User: What is the target, and where does the binder sit on it? These are the starting sequences.

Target: MPNKQISMEDYIKEIEKENEALPQMTDSETEFFKMKFSNHTLSYQYRLVNKRAFEINESMHTYLKNQLLSKICNSTAPEPTLARGFNLSFEYFDKNMKHITTILVKPSDCKLTE

Starting nanobody: QVQLQESGGGLVQAGGSLRLSCAASGRSSRPLNMGWFRQAPGKEREFVTAIKSIGGGTNYADSVKGRFTISRDNAKNTAYLQMNSLKPEDTAVYYCAGGYSPFLSDEDDYQYWGQGTQVTVSS

Backbone model:
């Protein structure tokens, strides 16, 4: 087969190497500080550097989830991690590292279009 | 914090090949994702291809699938775009992009951009 899948051991080692370059700001408000893989899920962990958890309400959590799903499921190209059968997890923490929300996306979460 | 520099552009006849390079430098010079966008005269900039550092995941615009191949050498902090079977429609300024978004296909997924390199495909 022309497509090589790396072993899970090597995949985890790559994640460890990428973590050596973190943290990185993805915009003026968001710090990407950790990647990890476990239980068939690739997790991205973010800190919102100017927010406290109490400032983020339920409607904002819903908005984030909908924006992520739209971007994952309706992009012009399939998301490669989901296409391989892995889950995506987007975990958000406040400026003091208090957990705000985790948004889990499974391959099945992208619905067939009517 | 990251500077990106494209190279390898030029003039080539239709059916020919070019290889573009994008070198990342700076304080933390290893973007999680690296990609290529292009802008033809009078058109909006469009996604071409991108590669994740982890797992080798790639994405290609339909117009370039099977002709273009993206790769990266993480030890050199460099991404490569091999462009084969070039068509006049591929004529554009090609921009390298680097970012830390988990997504590959939109301009907003990238925080760092090169200055662009011209690719011209003559008929």

Model: The target is a Dot/Icm secretion system substrate from Legionella moravica. The site spans helices, strands and loops, mixing hydrophobic residues such as F32, M35 and F90 with charged ones such as E18, K71 and E79. All structures and binding outcomes here are computed, not measured. Numbering runs sequentially along each chain, without an antibody scheme.

User: What does the substitution T58→A do in the binder's CDR2?

Model: T58 has no stable contact with the target. With alanine, the model rates binding less likely and cannot place the nanobody reliably. The contacts do not explain why.

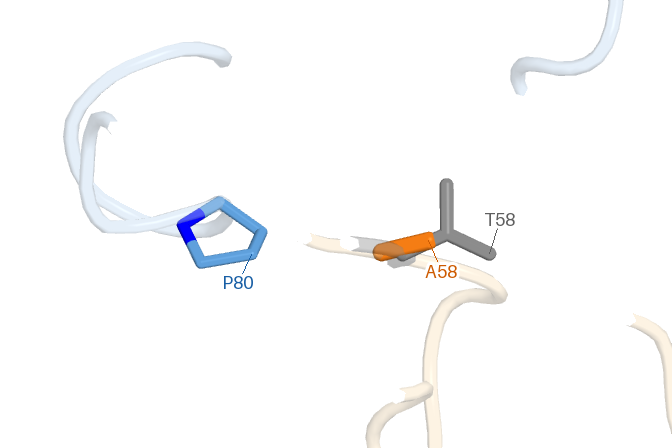
T58→A near target P80, with the old side chain gray, the new one orange and target residues blue. Dashes in these pictures mark polar contacts in a single prediction; the text counts only contacts that most of the models share.

User: And R30→Q, in CDR1?

Model: R30 forms a salt bridge with target E18. The variant is less likely to bind, by the model. Its placement is uncertain, but losing a positive charge beside an acidic residue is a plausible cause.

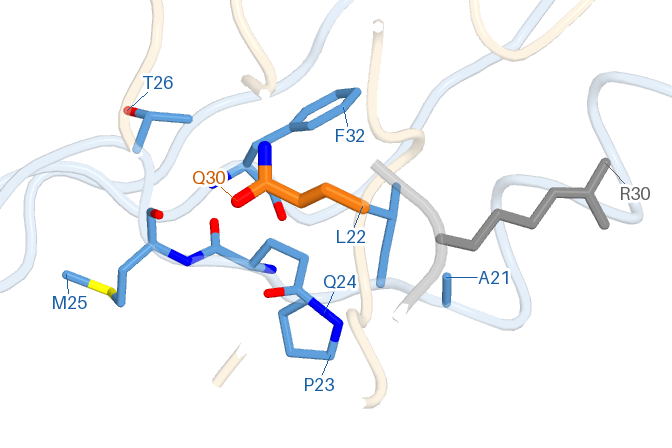
R30→Q, overlaid on the earlier design's pose, with target A21 through T26 and F32.

User: What about I54→Q?

Model: I54, in CDR2, rests against target Y11, E14, I15, E18 and M35. Predicted binding becomes far less likely, and no dependable arrangement emerges. A polar amide probably suits this largely hydrophobic patch poorly. The starting design remains the current lead.

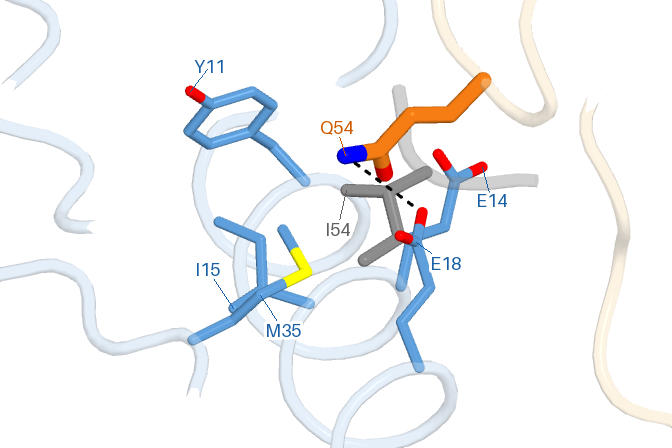
I54→Q with target Y11, E14, I15, E18 and M35.

User: How does P31→F fare?

Model: P31, in CDR1, makes no lasting target contact. The model finds this variant more likely to bind, so it becomes the current lead. F31 only grazes target E18, which leaves the gain largely unexplained.

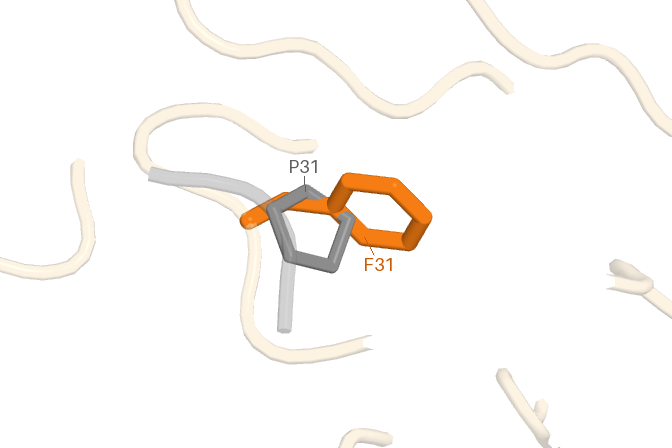
P31→F, with no target residue near enough to draw.

User: And next door, L32→Y?

Model: L32 nestles against target E18, F32, M35 and Y44. Tyrosine makes binding far less likely in the prediction. The complex cannot be modelled with confidence; the larger, more polar ring may not fit leucine's space.

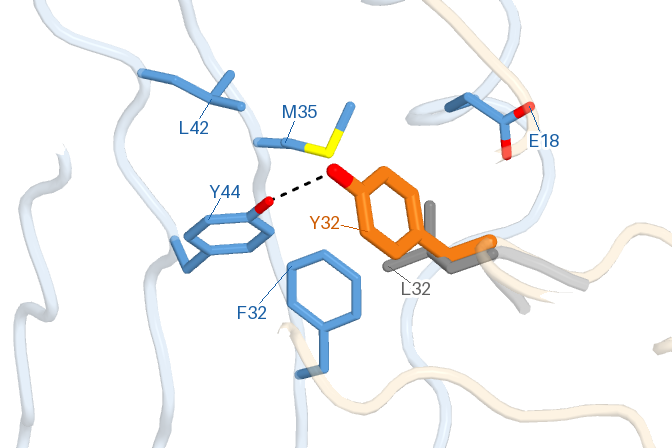
L32→Y with target E18, F32, M35, L42 and Y44.

User: What happens with N59→S?

Model: N59, in CDR2, just brushes target A77. The computed likelihood of binding is about unchanged, so N59 stays. Serine hydrogen-bonds to target T76, apparently with little net benefit.

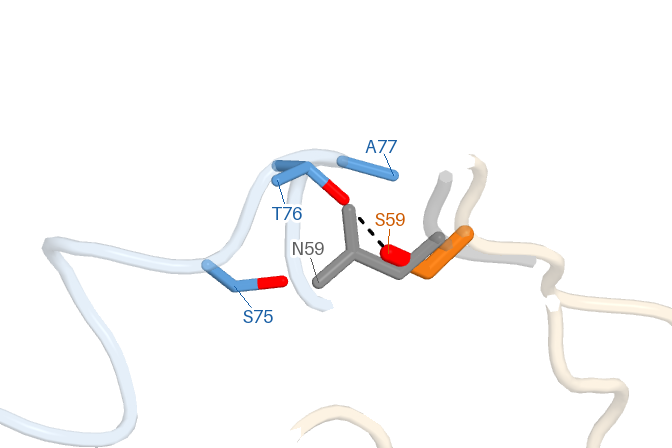
N59→S with target S75, T76 and A77.

User: And F103→Q, in CDR3?

Model: F103 lies against target L68, K71, I72 and F90. By the model, this design is far less likely to bind. It has no reliable docked position, probably because glutamine cannot replace the ring's hydrophobic packing.

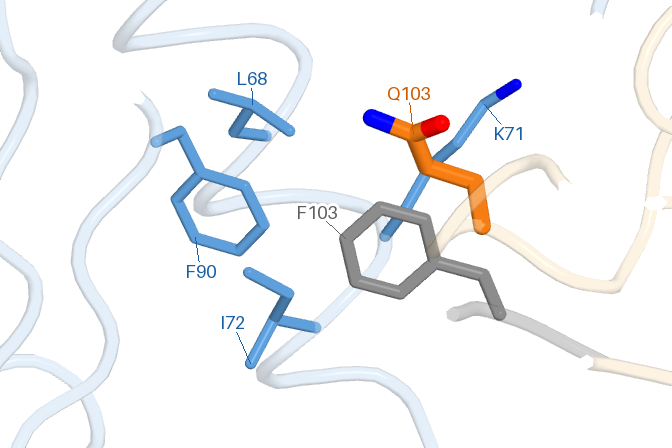
F103→Q with target L68, K71, I72 and F90.

User: What does G56→V do?

Model: G56, in CDR2, has no persistent partner on the target. The variant is predicted to be about as likely to bind, and is not kept. Valine reaches target N3, K4 and I6, and binder N74 gains a hydrogen bond to target E14, so extra contacts need not mean improvement.

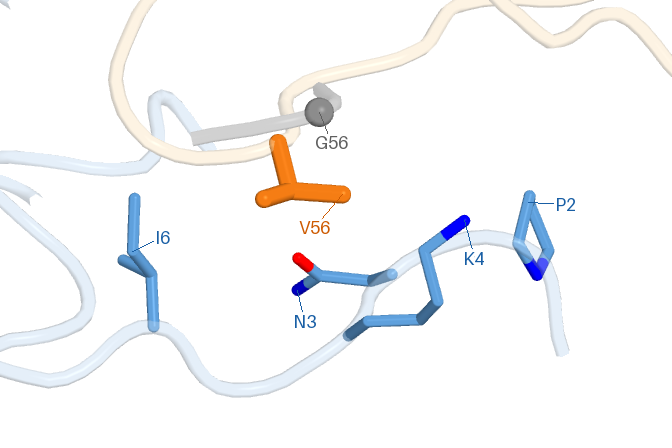
G56→V with target P2, N3, K4 and I6.

User: How about I54→L?

Model: Isoleucine here touches target Y11, E14, I15, E18 and M35. Leucine makes binding more likely in the model and joins F31 in the current lead. It packs against Y11, E14 and I15 and makes a backbone hydrogen bond to E18. Binder G55 and N59 gain hydrogen bonds to target E14 and T76, and N59 touches target S75, although R30 loses its salt bridges to E14 and E18. Leucine may keep the hydrophobic fit while letting the loop settle differently.

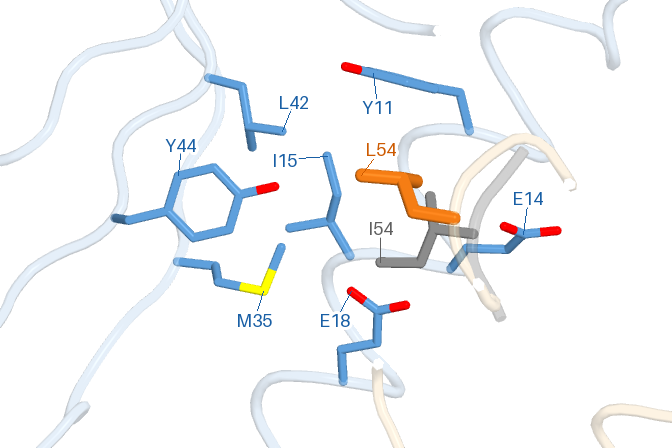
I54→L with target residues including Y11, E14, I15 and E18.

User: What does the trial of Y100→W show?

Model: Y100, in CDR3, contacts target A21 and Q24. The variant is computed to be less likely to bind. Tryptophan touches and hydrogen-bonds to Q24 but loses A21, and binder L54 loses its bond to E18. The bulkier ring may shift the fit.

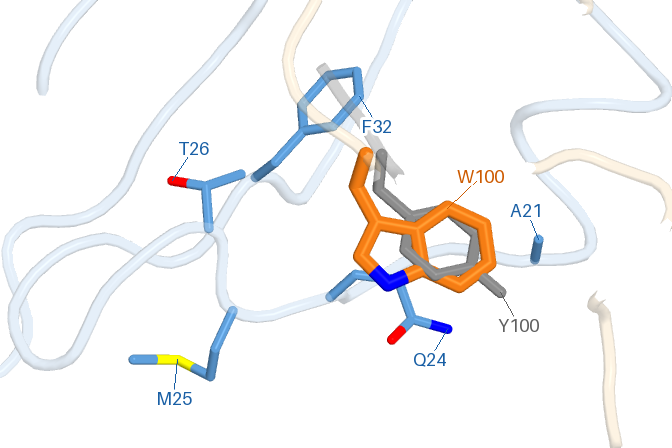
Y100→W with target A21, Q24, M25, T26 and F32.

User: And Y100→P?

Model: This replaces the same tyrosine against A21 and Q24, and the model makes binding far less likely. Proline keeps only Q24. Binder F31 gains target K17 and E18, but L32 loses E18 and F32, and G55 loses its bond to E14. The disturbance seems to spread across the loops.

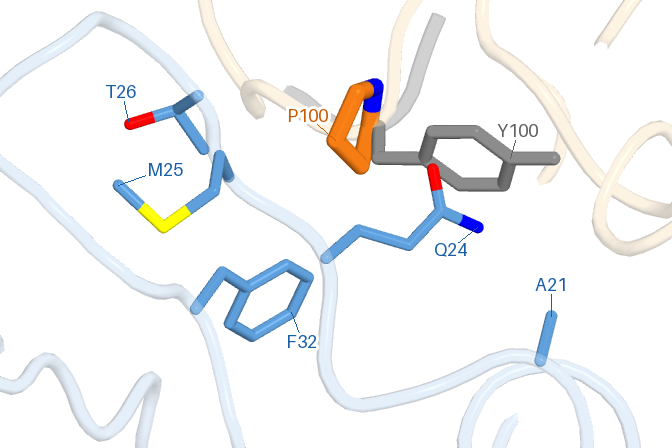
Y100→P with target A21, Q24, M25, T26 and F32.

User: What about Y100→L?

Model: Again the starting contacts are A21 and Q24. Binding is predicted to be far less likely. Leucine touches Q24 alone, and the backbone hydrogen bonds of binder L54 and G55 disappear. Hydrophobicity alone appears insufficient here.

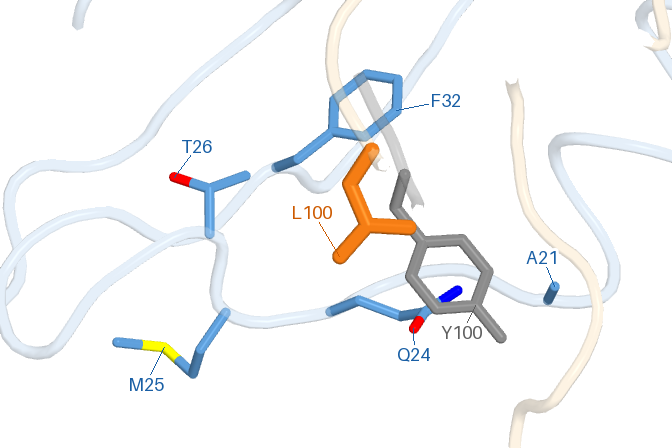
Y100→L with target A21, Q24, M25, T26 and F32.

User: How does Q111→M do?

Model: Q111, in CDR3, touches target T26 and hydrogen-bonds to its backbone. The model judges the variant less likely to bind. Methionine lies against M25 and T26 but cannot donate that bond, a likely cost. Binder S29 gains target A21, while G55 loses its bond to E14.

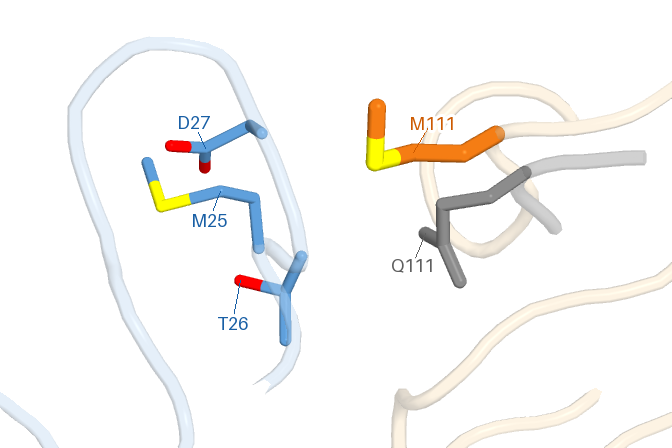
Q111→M with target M25, T26 and D27.

User: And Y100→H?

Model: The current lead still has tyrosine against A21 and Q24. Histidine leaves it less likely to bind, by the model. Only the Q24 contact survives; binder S28 gains a hydrogen bond to Q24, and G55 loses its own to E14. Every replacement loses A21, and the aromatic ones cost less, suggesting that a flat ring of tyrosine's size fits best.

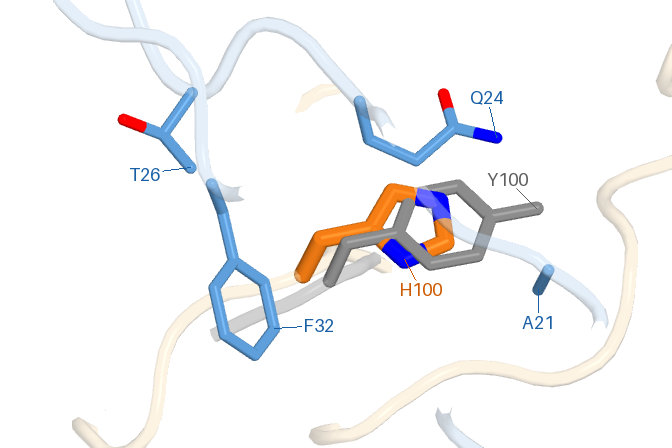
Y100→H with target A21, Q24, T26 and F32.

User: What comes of L32→M?

Model: L32 now touches target E18, F32 and M35. Modelled binding is far less likely. Methionine holds no stable contact, though binder F31 picks up target K17. Together with the tyrosine result, this suggests that leucine's compact, branched shape matters.

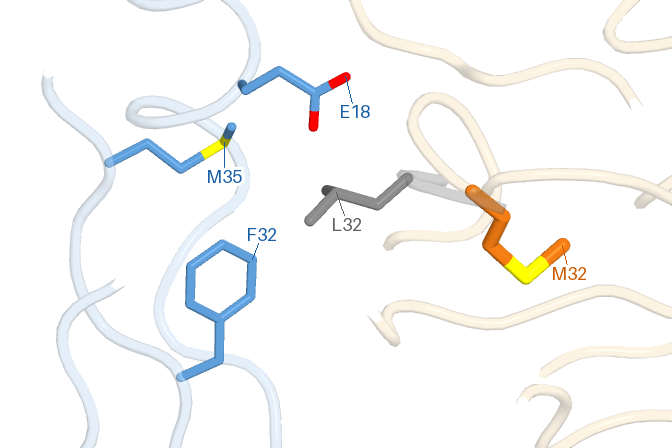
L32→M with target E18, F32 and M35.

User: And D109→Y?

Model: D109, in CDR3, forms a salt bridge with target K71. The variant is far less likely to bind in the prediction. Tyrosine leans on K71, but binder D106 also loses its bridge to that lysine, and L54 and G55 lose their backbone bonds. R30 regains target E18, yet the lost polar pairings probably outweigh that.

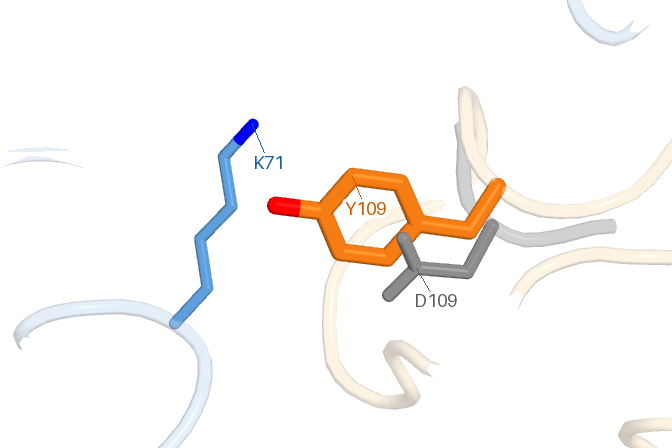
D109→Y with target K71.

User: What about P102→F?

Model: P102, in CDR3, touches only target Y44 in the current lead. The model rates the variant far more likely to bind, and it becomes the current lead. Phenylalanine keeps Y44 and reaches I72, E79, L88 and F90, probably filling a mostly hydrophobic hollow. Binder S28 gains target A21 and R30 recovers its bridges to E14 and E18, while the L54 and G55 backbone bonds go.

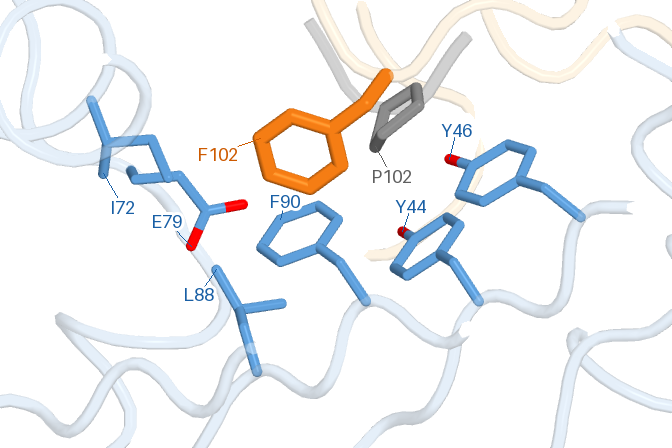
P102→F with target Y44, Y46, I72, E79, L88 and F90.

User: And K52→M?

Model: K52, in CDR2, forms a salt bridge with target E79 and rests on P80. Binding becomes far less likely, by the model. Methionine merely skims target Y44. Binder S28 and Y100 lose A21 and Y112 loses its hydrogen bond to Q24, although D109 regains K71. The missing positive charge is the likely cause.

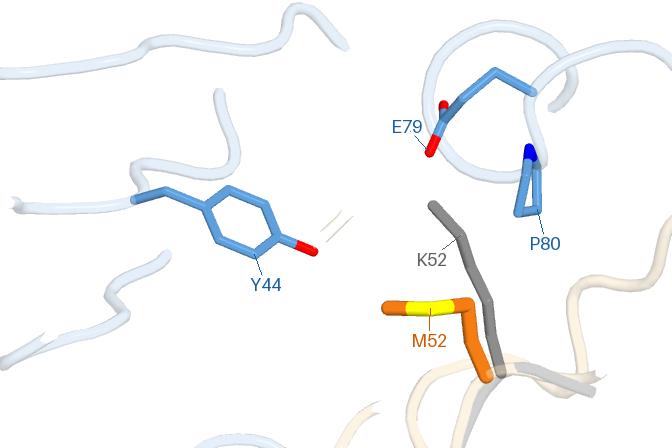
K52→M with target Y44, E79 and P80.

User: Which design is best overall?

Model: The one carrying P31→F + I54→L + P102→F. It is predicted to be far more likely to bind than the start, with a confidently modelled interface.

Final nanobody: QVQLQESGGGLVQAGGSLRLSCAASGRSSRFLNMGWFRQAPGKEREFVTAIKSLGGGTNYADSVKGRFTISRDNAKNTAYLQMNSLKPEDTAVYYCAGGYSFFLSDEDDYQYWGQGTQVTVSS

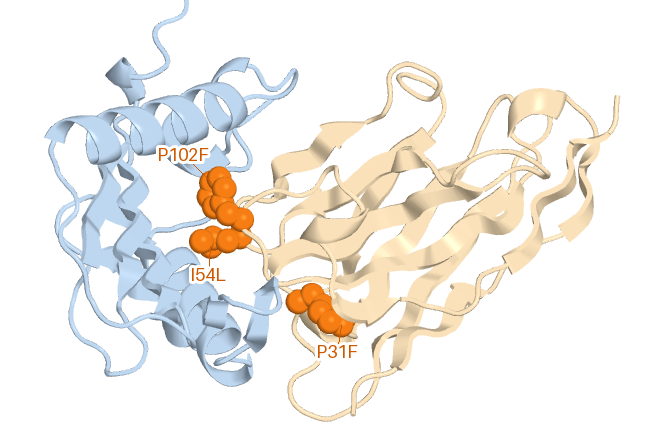
The final complex, with the target pale blue, the binder pale orange and the substituted side chains as orange spheres.

User: What does this target want from a binder?

Model: The predictions favor phenylalanines at binder positions 102 and 103, covering the hydrophobic surface around target I72, and leucines at 32 and 54, against the target's F32 and I15 patches. They prefer tyrosine at 100, spanning target A21 and Q24, and phenylalanine at 31 for unclear reasons.

Around these, they favor matched polar groups: R30 facing target E14 and E18, K52 facing E79, and Q111 bonding to the T26 backbone. Aspartate is preferred to tyrosine at 109, although its bridge to K71 is absent from the final model. They argue against putting polar side chains at 54 or 103, removing those charges, or reshaping positions 32 and 100.